Biochemist: The target is the molybdopterin synthase catalytic subunit from Eumetazoa, with this sequence: MSSLEISSSCFNQETKLPLSLPLVEGSTFEPPGKDMNEVEEKSKDIIKFTSEKLSVDEVSQLVISPLCGAISLFVGTTRNNFEGKKVISLEYEAYLPMAENEIRKICSDMRQKWPVRHIAVFHRLGLVPVTEASVIIAVSSAHRAASLEAVSYAIDALKARVPIWKKEIYEESSSSWKRNKECFWATSD
The binder is a 66-residue minibinder, and the first template is: QEFLRLIMAALKSKDPKIKKMAKRFMKLFDNFFGGEDDDEDDEIKEKQMEEFLQFFKRMLKKAKNQ

Co-folded model of the target and the binder:
Amino acid sequence: MSSLEISSSCFNQETKLPLSLPLVEGSTFEPPGKDMNEVEEKSKDIIKFTSEKLSVDEVSQLVISPLCGAISLFVGTTRNNFEGKKVISLEYEAYLPMAENEIRKICSDMRQKWPVRHIAVFHRLGLVPVTEASVIIAVSSAHRAASLEAVSYAIDALKARVPIWKKEIYEESSSSWKRNKECFWATSD
Amino acid sequence: QEFLRLIMAALKSKDPKIKKMAKRFMKLFDNFFGGEDDDEDDEIKEKQMEEFLQFFKRMLKKAKNQ
């Protein structure tokens, strides 16, 4: 299944200040405005579900901002074990409108708690083999504390609140490789 | 209608995995589609309810095949 195209937030056109700003001589100029970069950039919440392999580079680039000195990432990967059994893959399923809705609520909660700039949450659906990422969360902020704390909150909230089903796929016994495939009664199930 | 019939049948299942799944789906249904939402488009809600029903059927089939 190909991922749906997720449109980015609105982009502002380039805005240049006139070059008429006078030089300062012995007086304090206190412009009423704020940092020009803050005026030109809007915060984004980027949520994507895909069956394709996730890319840390792609997700991290989506949250880059000249206003930010920090990007924090969480990458959830498939381990080869669960409850003492060897796992070869996980399988994820979700009803996307509900899952996206809950993730947007989590993003809103994060912004109430921390001064974060951009948030990206990518979740893979279908089979996710051992070592591959099932989820990447990226959060940018001016300074590291906000993004680190917000990412930790986000993954905990995602696991607790977002209706994504996970199924473990275990290694078949090694005897299945050695079993005689011409034994038809063993395949009648 | 059809969702309610299917969910009620699953809630009565002797398989605890099916019953647990049915309880979770009922809660999700009430949370997402419940409420008064005067400004929601009814055509969109009907489409989403049908999509959710098909998703539930798919998950039930997978649970029964385990």
């Amino acid at each position: 299944m190909s991922s749906l195209e997720i449109s980015s937030s609105c982009f502002n056109q380039e805005t240049k200040l006139p070059l008429s700003l006078p030089l300062v001589e012995g007086s304090t100029f206190e412009p009423p405005g704020k940092d020009m970069n803050e005026v030109e950039e809007k915060s984004k919440d980027i949520i994507k579900f895909t069956s394709e392999k996730l890319s840390v580079d792609e997700v991290s680039q989506l949250v880059i901002s000249p206003l930010c000195g920090a990007i924090s990432l969480f990458v959830g990967t498939t381990r080869n074990n669960f409850e003492g059994k060897k796992v070869i893959s996980l399988e994820y399923e979700a009803y996307l409108p509900m899952a996206e809705n809950e993730i947007r609520k989590i993003c809103s909660d994060m912004r109430q708690k921390w001064p974060v700039r951009h948030i990206a949450v990518f979740h893979r659906l279908g089979l996710v083999p051992v070592t591959e990422a099932s989820v990447i969360i990226a959060v940018s902020s001016a300074h590291r504390a906000a993004s680190l704390e917000a990412v930790s909150y986000a993954i905990d909230a995602l696991k607790a609140r977002v209706p994504i089903w996970k199924k473990e796929i275990y290694e078949e016994s090694s005897s299945s490789w050695k079993r005689n495939k011409e034994c038809f009664w063993a395949t009648s199930d | 209608q059809e969702f309610l019939r299917l969910i009620m049948a699953a809630l009565k299942s002797k398989d605890p995995k099916i019953k647990k799944m049915a309880k979770r789906f009922m809660k999700l249904f009430d949370n997402f589609f419940g409420g008064e939402d005067d400004d929601e488009d009814d055509e969109i809600k009907e489409k989403q309810m049908e999509e959710f029903l098909q998703f539930f059927k798919r998950m039930l089939k997978k649970a029964k095949n385990q």
Every structure and every binding result discussed here comes from computation, not from measurement. The first edit is N31R, in the binder's second helix, where Asn31 only brushes the target's Glu102. Choose one label for N31R: beneficial, detrimental, or neutral.

Structural biologist: Detrimental, by prediction, and by a large margin, so the template stays as it is. An arginine near the acidic Glu102 might look like a natural charge pair, but the model finds no dependable placement for the mutant. The contacts don't explain why the expected pairing fails to help.

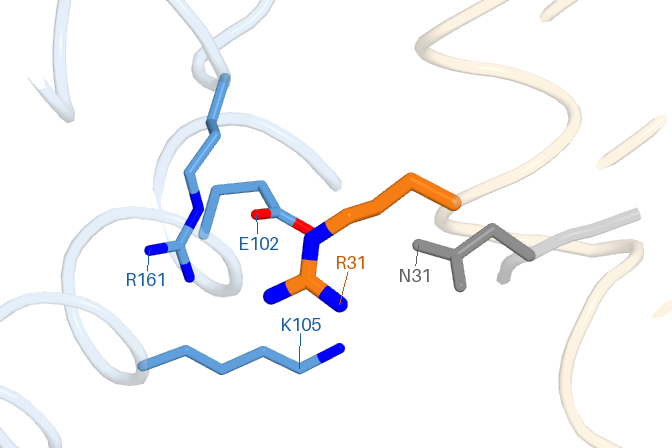
N31R, with the old side chain in gray, the new one in orange, and the target's Glu102, Lys105 and Arg161 in blue. In every panel, a dashed line is a polar contact in that particular model; the text goes by what most predictions agree on, which may be fewer bonds.

Biochemist: Next is F55E, in the third helix. Phe55 lies against the target's Glu93, Ala94, Tyr95 and Trp165. Could F55E cost the binder some of its grip on the target?

Structural biologist: Yes, the predicted grip loosens severely, and the template keeps Phe55. The mutant has no reliable modelled pose, so there are no new contacts to read. The likely reason is that a greasy aromatic ring gives way to a negative charge, which suits neither Trp165 nor the like-charged Glu93.

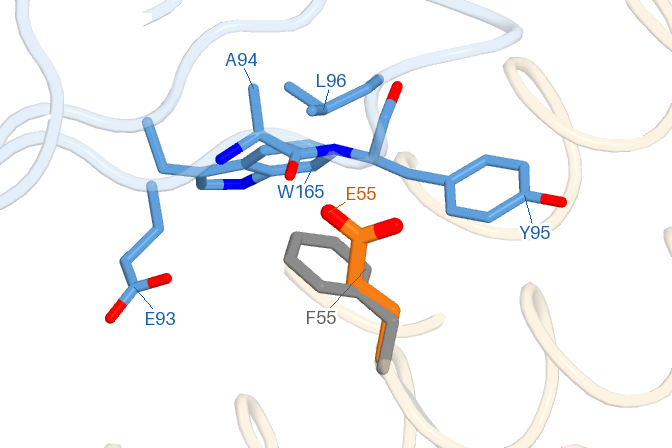
F55E laid onto the earlier design's pose, with the target's Glu93, Ala94, Tyr95, Leu96 and Trp165.

Biochemist: I'm planning to introduce R58Q, one helical turn or so further along. Arg58 forms a salt bridge with the target's Glu93. What happens to binding?

Structural biologist: Predicted binding decreases, again by a lot, and Arg58 stays in the template. Glutamine is polar but uncharged, so it can't replace the salt bridge, and that probably contributes. The mutant's own pose is too uncertain to say what Gln58 would touch instead.

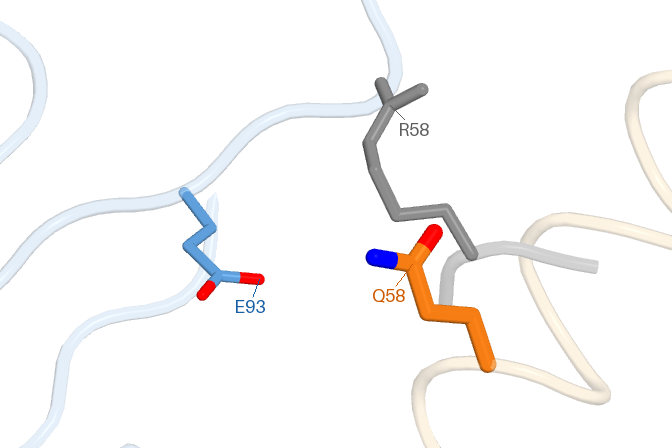
R58Q beside the target's Glu93.

Biochemist: K62Q is also in the third helix. Lys62 makes salt bridges with two target acids, Glu91 and Glu93. Does K62Q confer improved recognition of the target?

Structural biologist: No, recognition is predicted to worsen, plainly though less drastically than with the earlier edits, so the template is unchanged. Here the model does show new contacts: Gln62 keeps a hydrogen bond to Glu93 but loses Glu91. The binder also shifts, and its Gln66 comes away from the target's Lys167. The loss of positive charge beside two acids is a reasonable explanation.

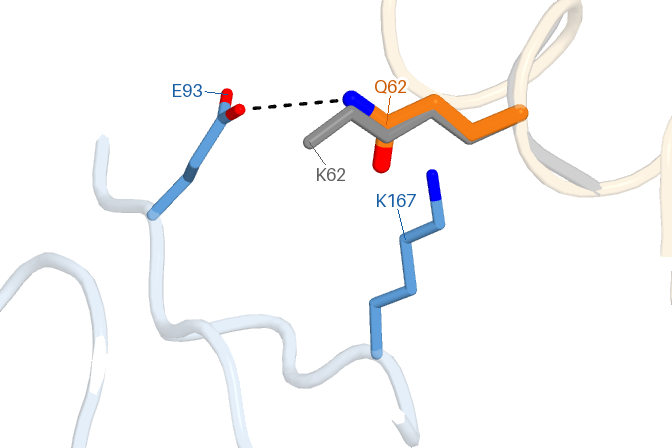
K62Q, with the old binder laid onto the new pose, near the target's Glu93 and Lys167.

Biochemist: Now E51I, near the start of that same helix. Glu51 hydrogen-bonds to the target's Tyr95 and also rests against it. Would you expect E51I to loosen this binder's hold on the target?

Structural biologist: Yes, the modelled hold loosens greatly, and Glu51 is retained. Isoleucine has a purely hydrocarbon side chain, so it cannot keep the hydrogen bond to Tyr95. That is the likely cost, although the mutant's placement is too unsure to show how the site rearranges.

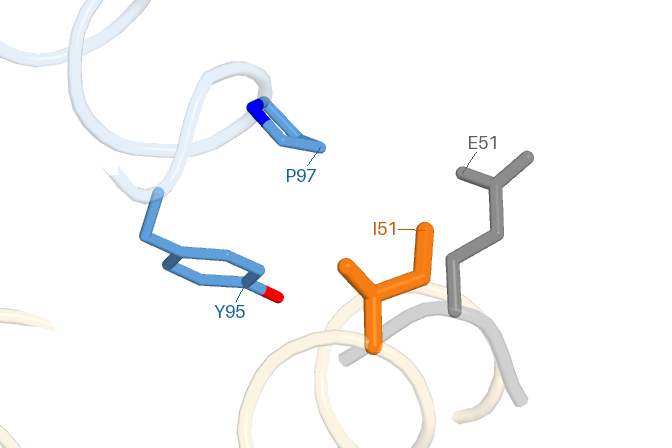
E51I with the target's Tyr95 and Pro97.

Biochemist: Back to the second helix for L28N. Leu28 sits against the target's Met98, Pro163 and Trp165. Choose one label for L28N: beneficial, detrimental, or neutral.

Structural biologist: Beneficial, according to the prediction, so L28N enters the template. Asn28 still touches Met98 and Pro163 but leaves Trp165, and as the pose shifts the binder's Met21 moves onto that tryptophan. Two other contacts disappear: binder Phe33 with Met98, and binder Gln66 with Lys167. Met21 may make up for the lost leucine, but the contacts alone don't account for a gain.

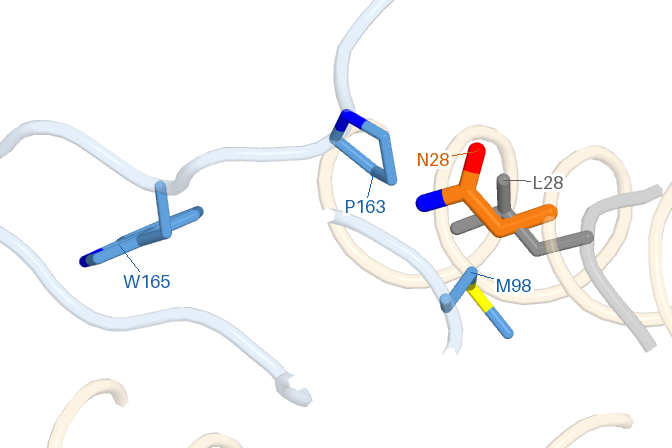
L28N with the target's Met98, Pro163 and Trp165.

Biochemist: With Asn28 in place, consider F55D. Phe55 now touches the target's Glu93, Ala94 and Tyr95. Could F55D cost the binder some of its grip on the target?

Structural biologist: Yes, a large loss of grip is predicted, and the template keeps its phenylalanine. As with the glutamate tried here, the model can't settle on a pose. Aspartate is shorter but carries the same negative charge, so the same inference holds: this spot favors an uncharged, greasy ring over an acid next to Glu93.

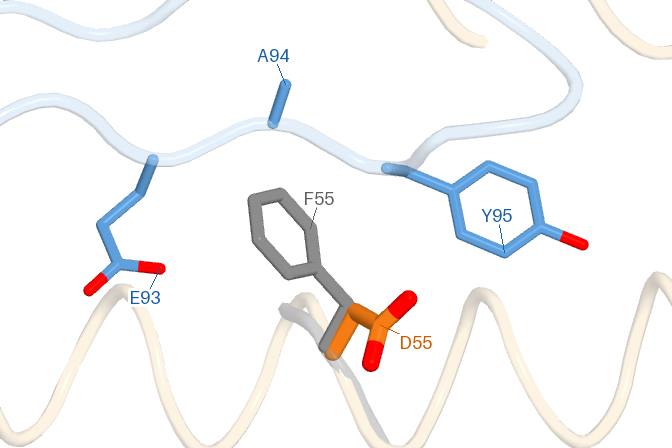
F55D laid onto the earlier design's pose, with the target's Glu93, Ala94 and Tyr95.

Biochemist: I'm planning to introduce R24Q, in the second helix. Arg24 has no steady contact with the target. What happens to binding?

Structural biologist: Predicted binding increases, and R24Q joins L28N in the template. Gln24 settles against the target's Trp165 and Thr187. Elsewhere, the binder's Lys17 reaches Phe184, while its Met21 and Met59 both reach Trp185. A neutral polar side chain may simply be easier to place against this surface than a charged one.

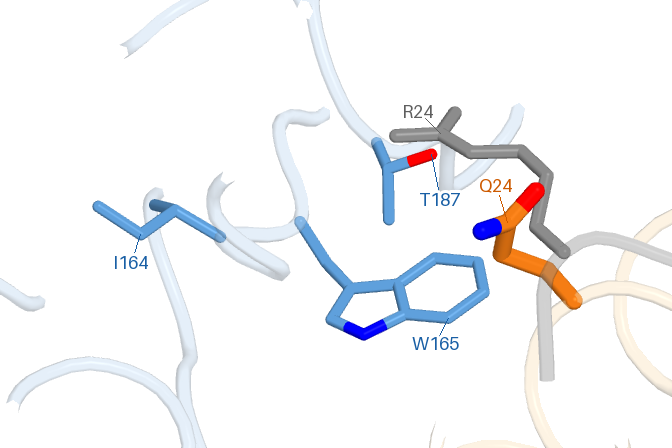
R24Q with the target's Ile164, Trp165 and Thr187.

Biochemist: A63V is next, toward the end of the third helix. Ala63 grazes the target's Trp185. Does A63V confer improved recognition of the target?

Structural biologist: No; predicted recognition is essentially unaffected, and the template keeps alanine. Val63 does rest more fully on Trp185, and the binder's Gln66 picks up the target's Cys183. Those added contacts bring no clear benefit, perhaps because valine adds only a little greasy surface.

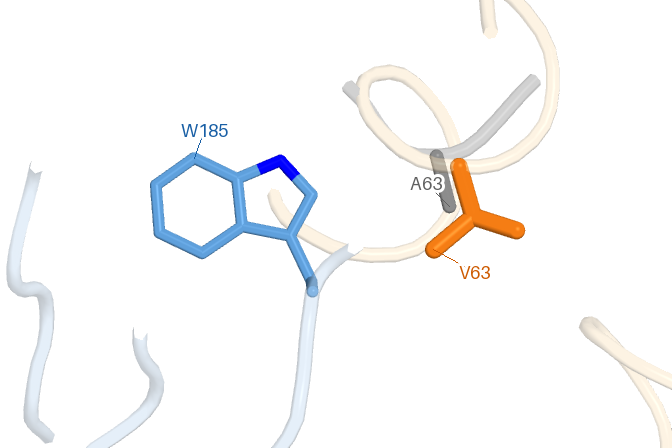
A63V beside the target's Trp185.

Biochemist: Returning to Glu51, which still hydrogen-bonds to the target's Tyr95 and lies against it, the edit is E51R. Would you expect E51R to loosen this binder's hold on the target?

Structural biologist: Yes, the predicted hold loosens badly, so Glu51 remains. Arginine can form hydrogen bonds, which isoleucine cannot, yet the mutant still lacks a trustworthy pose. Being polar is apparently not enough here; reversing the charge and adding bulk may both disturb the fit at Tyr95.

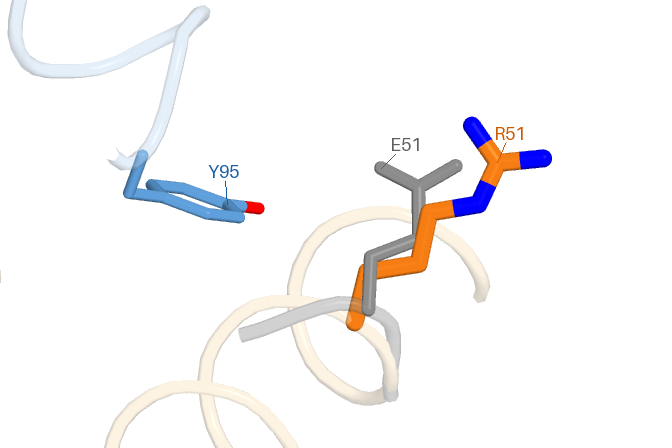
E51R beside the target's Tyr95.

Biochemist: F52M is at the neighboring position. Phe52 packs against the target's Tyr95 and Met98. Choose one label for F52M: beneficial, detrimental, or neutral.

Structural biologist: Detrimental, with a large predicted drop, and the template holds on to Phe52. Met52 still meets both Tyr95 and Met98, although the pose shifts. Since the same two partners remain, the list of contacts doesn't explain the result. Losing the aromatic ring beside Tyr95 is a plausible cause.

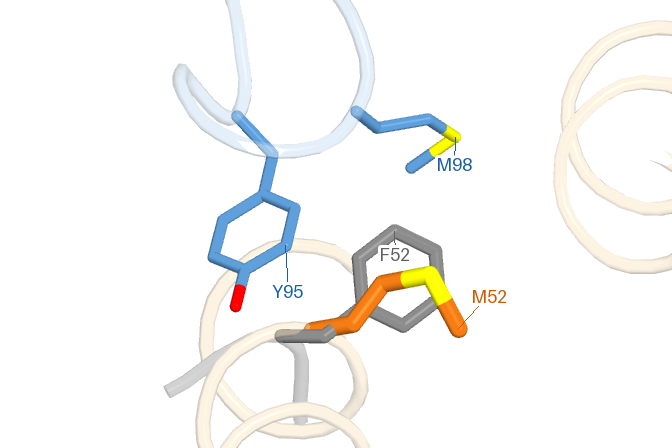
F52M with the target's Tyr95 and Met98.

Biochemist: Position 28 again, this time N28D. Asn28 touches the target's Met98 and Pro163. Could N28D cost the binder some of its grip on the target?

Structural biologist: No, the predicted grip stays about as before, and the template keeps asparagine. Asp28 holds Met98 but lets go of Pro163. The binder's Lys17 also leaves Phe184, and its Met21 and Met59 leave Trp185. Asparagine and aspartate are similar in size and both polar, which may be why the swap matters so little; the lost contacts would have suggested a cost.

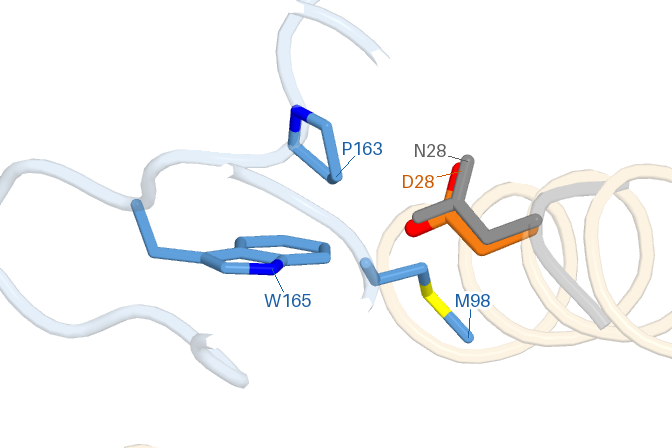
N28D with the target's Met98, Pro163 and Trp165.

Biochemist: I'm planning to introduce M21F + F32M, a pair in the second helix. Met21 lies on the target's Trp165 and Trp185, while Phe32 covers Pro97, Met98 and Asn101. What happens to binding?

Structural biologist: Predicted binding decreases sharply, and neither edit is kept. The model can't place either new side chain with any assurance. Losing the ring at 32 or adding one at 21 could be responsible, but the edits were made together, so the blame can't be divided.

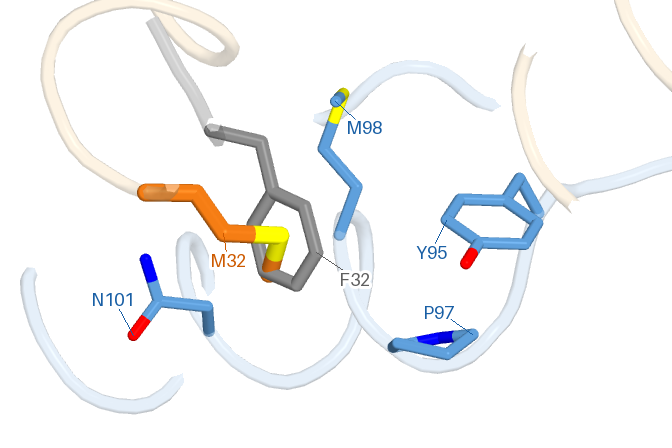
F32M, from the paired mutant, with the target's Tyr95, Pro97, Met98 and Asn101.

Biochemist: One more substitution at Glu51, the residue that bonds to and rests on the target's Tyr95: E51L. Does E51L confer improved recognition of the target?

Structural biologist: No, recognition is predicted to worsen by a wide margin, and the template keeps Glu51. No dependable pose emerges. Leucine, like isoleucine, lacks any group to hydrogen-bond with Tyr95. With arginine failing as well, the predictions point to a need for the acid itself, rather than for just any greasy or polar side chain.

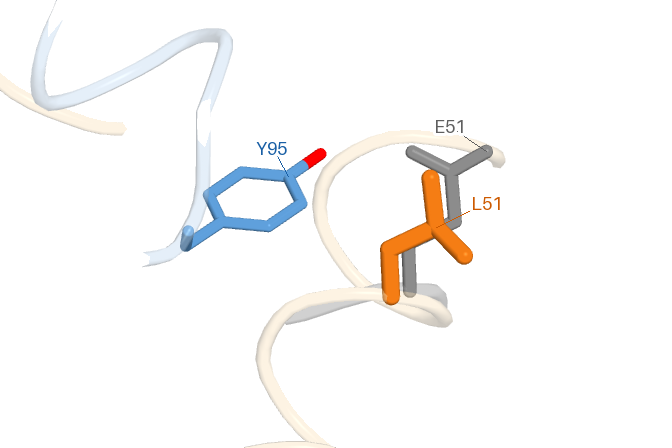
E51L laid onto the earlier design's pose, beside the target's Tyr95.

Biochemist: Now a pair in the third helix, D42E + F52Y. Asp42 has no steady contact with the target, and Phe52 packs on Tyr95 and Met98. Would you expect D42E + F52Y to loosen this binder's hold on the target?

Structural biologist: No, the hold is predicted to tighten, and both edits pass into the template. Glu42 still has no steady contact, and Tyr52 keeps Tyr95 and Met98. Tyrosine retains the aromatic ring that methionine lacked, which fits the earlier result at 52. Still, the contacts don't show where the gain comes from, and it can't be credited to either edit alone.

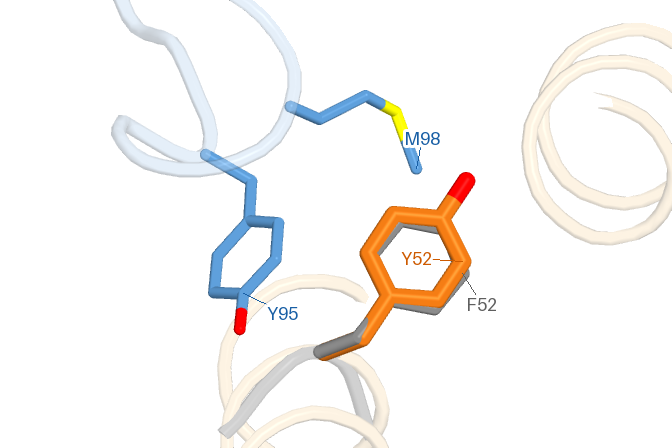
F52Y, with the old binder laid onto the new pose, near the target's Tyr95 and Met98.

Biochemist: Consider F33W + A63R, one edit in each of the two contacting helices. Phe33 just brushes the target's Met98, and Ala63 has no steady contact. Choose one label for F33W + A63R: beneficial, detrimental, or neutral.

Structural biologist: Detrimental, by a large predicted margin, so the template keeps Phe33 and Ala63. Neither new side chain has a placement worth trusting. Both are much bulkier than what they replace, and crowding is one possible reason, but the pair can't be separated.

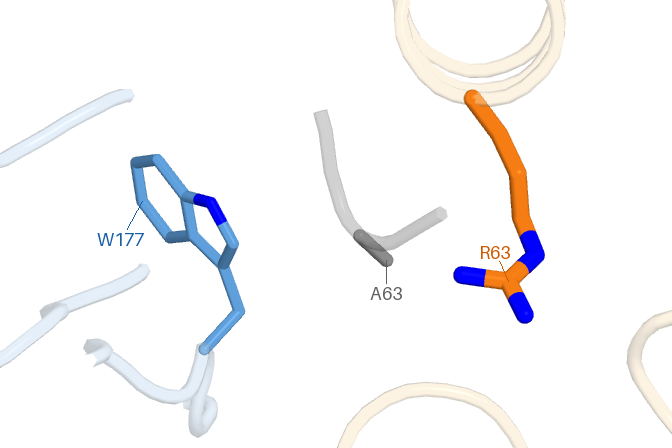
A63R laid onto the earlier design's pose, near the target's Trp177.

Biochemist: Which design stands as the overall best, and how does it compare with the start?

Structural biologist: It is the template carrying L28N, R24Q and D42E + F52Y, and its predicted binding is far better than the starting design's. Its sequence is: QEFLRLIMAALKSKDPKIKKMAKQFMKNFDNFFGGEDDDEDEEIKEKQMEEYLQFFKRMLKKAKNQ

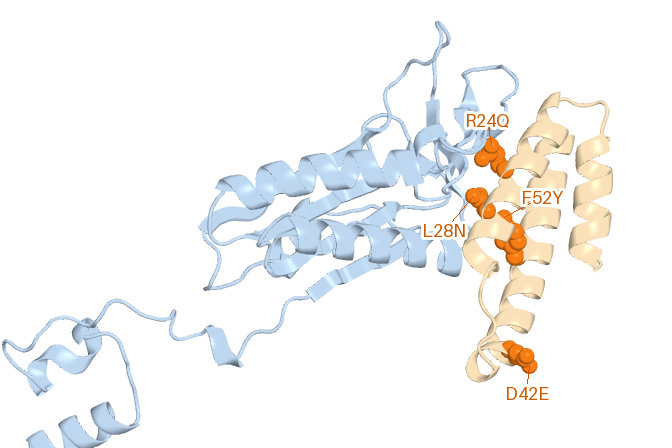
The whole final complex, with the target in pale blue, the binder in pale orange, and the side chains that differ from the start as orange spheres.

Biochemist: So what does this target want from a binder?

Structural biologist: The predictions favor two helices with distinct jobs. In the third, Glu51 should stay an acid for the target's Tyr95, since isoleucine, leucine and arginine all do much worse. Position 52 wants an aromatic ring against Tyr95 and Met98: methionine fares badly, while tyrosine appears in a better design, though alongside D42E. Position 55 wants a greasy ring, and acids should be avoided there.

Near the target's Glu91 and Glu93, positive charge is favored. Lys62 bridges both, and glutamine is a weaker stand-in. Arg58 also looked important when tested in the starting design, although the final model no longer lists a contact for it.

In the second helix, Phe32 covers Pro97, Met98 and Asn101; replacing it looks risky, but that was tested only together with M21F. Small polar residues suit position 28, where asparagine improves on leucine and aspartate is about equal. Glutamine is favored over arginine at 24, where it touches Trp165. Asn31 is best left alone: it hydrogen-bonds to Glu102 in the final model, and arginine there does much worse. At 63, valine gains nothing clear, and arginine was tried only with F33W, so its own effect is unknown.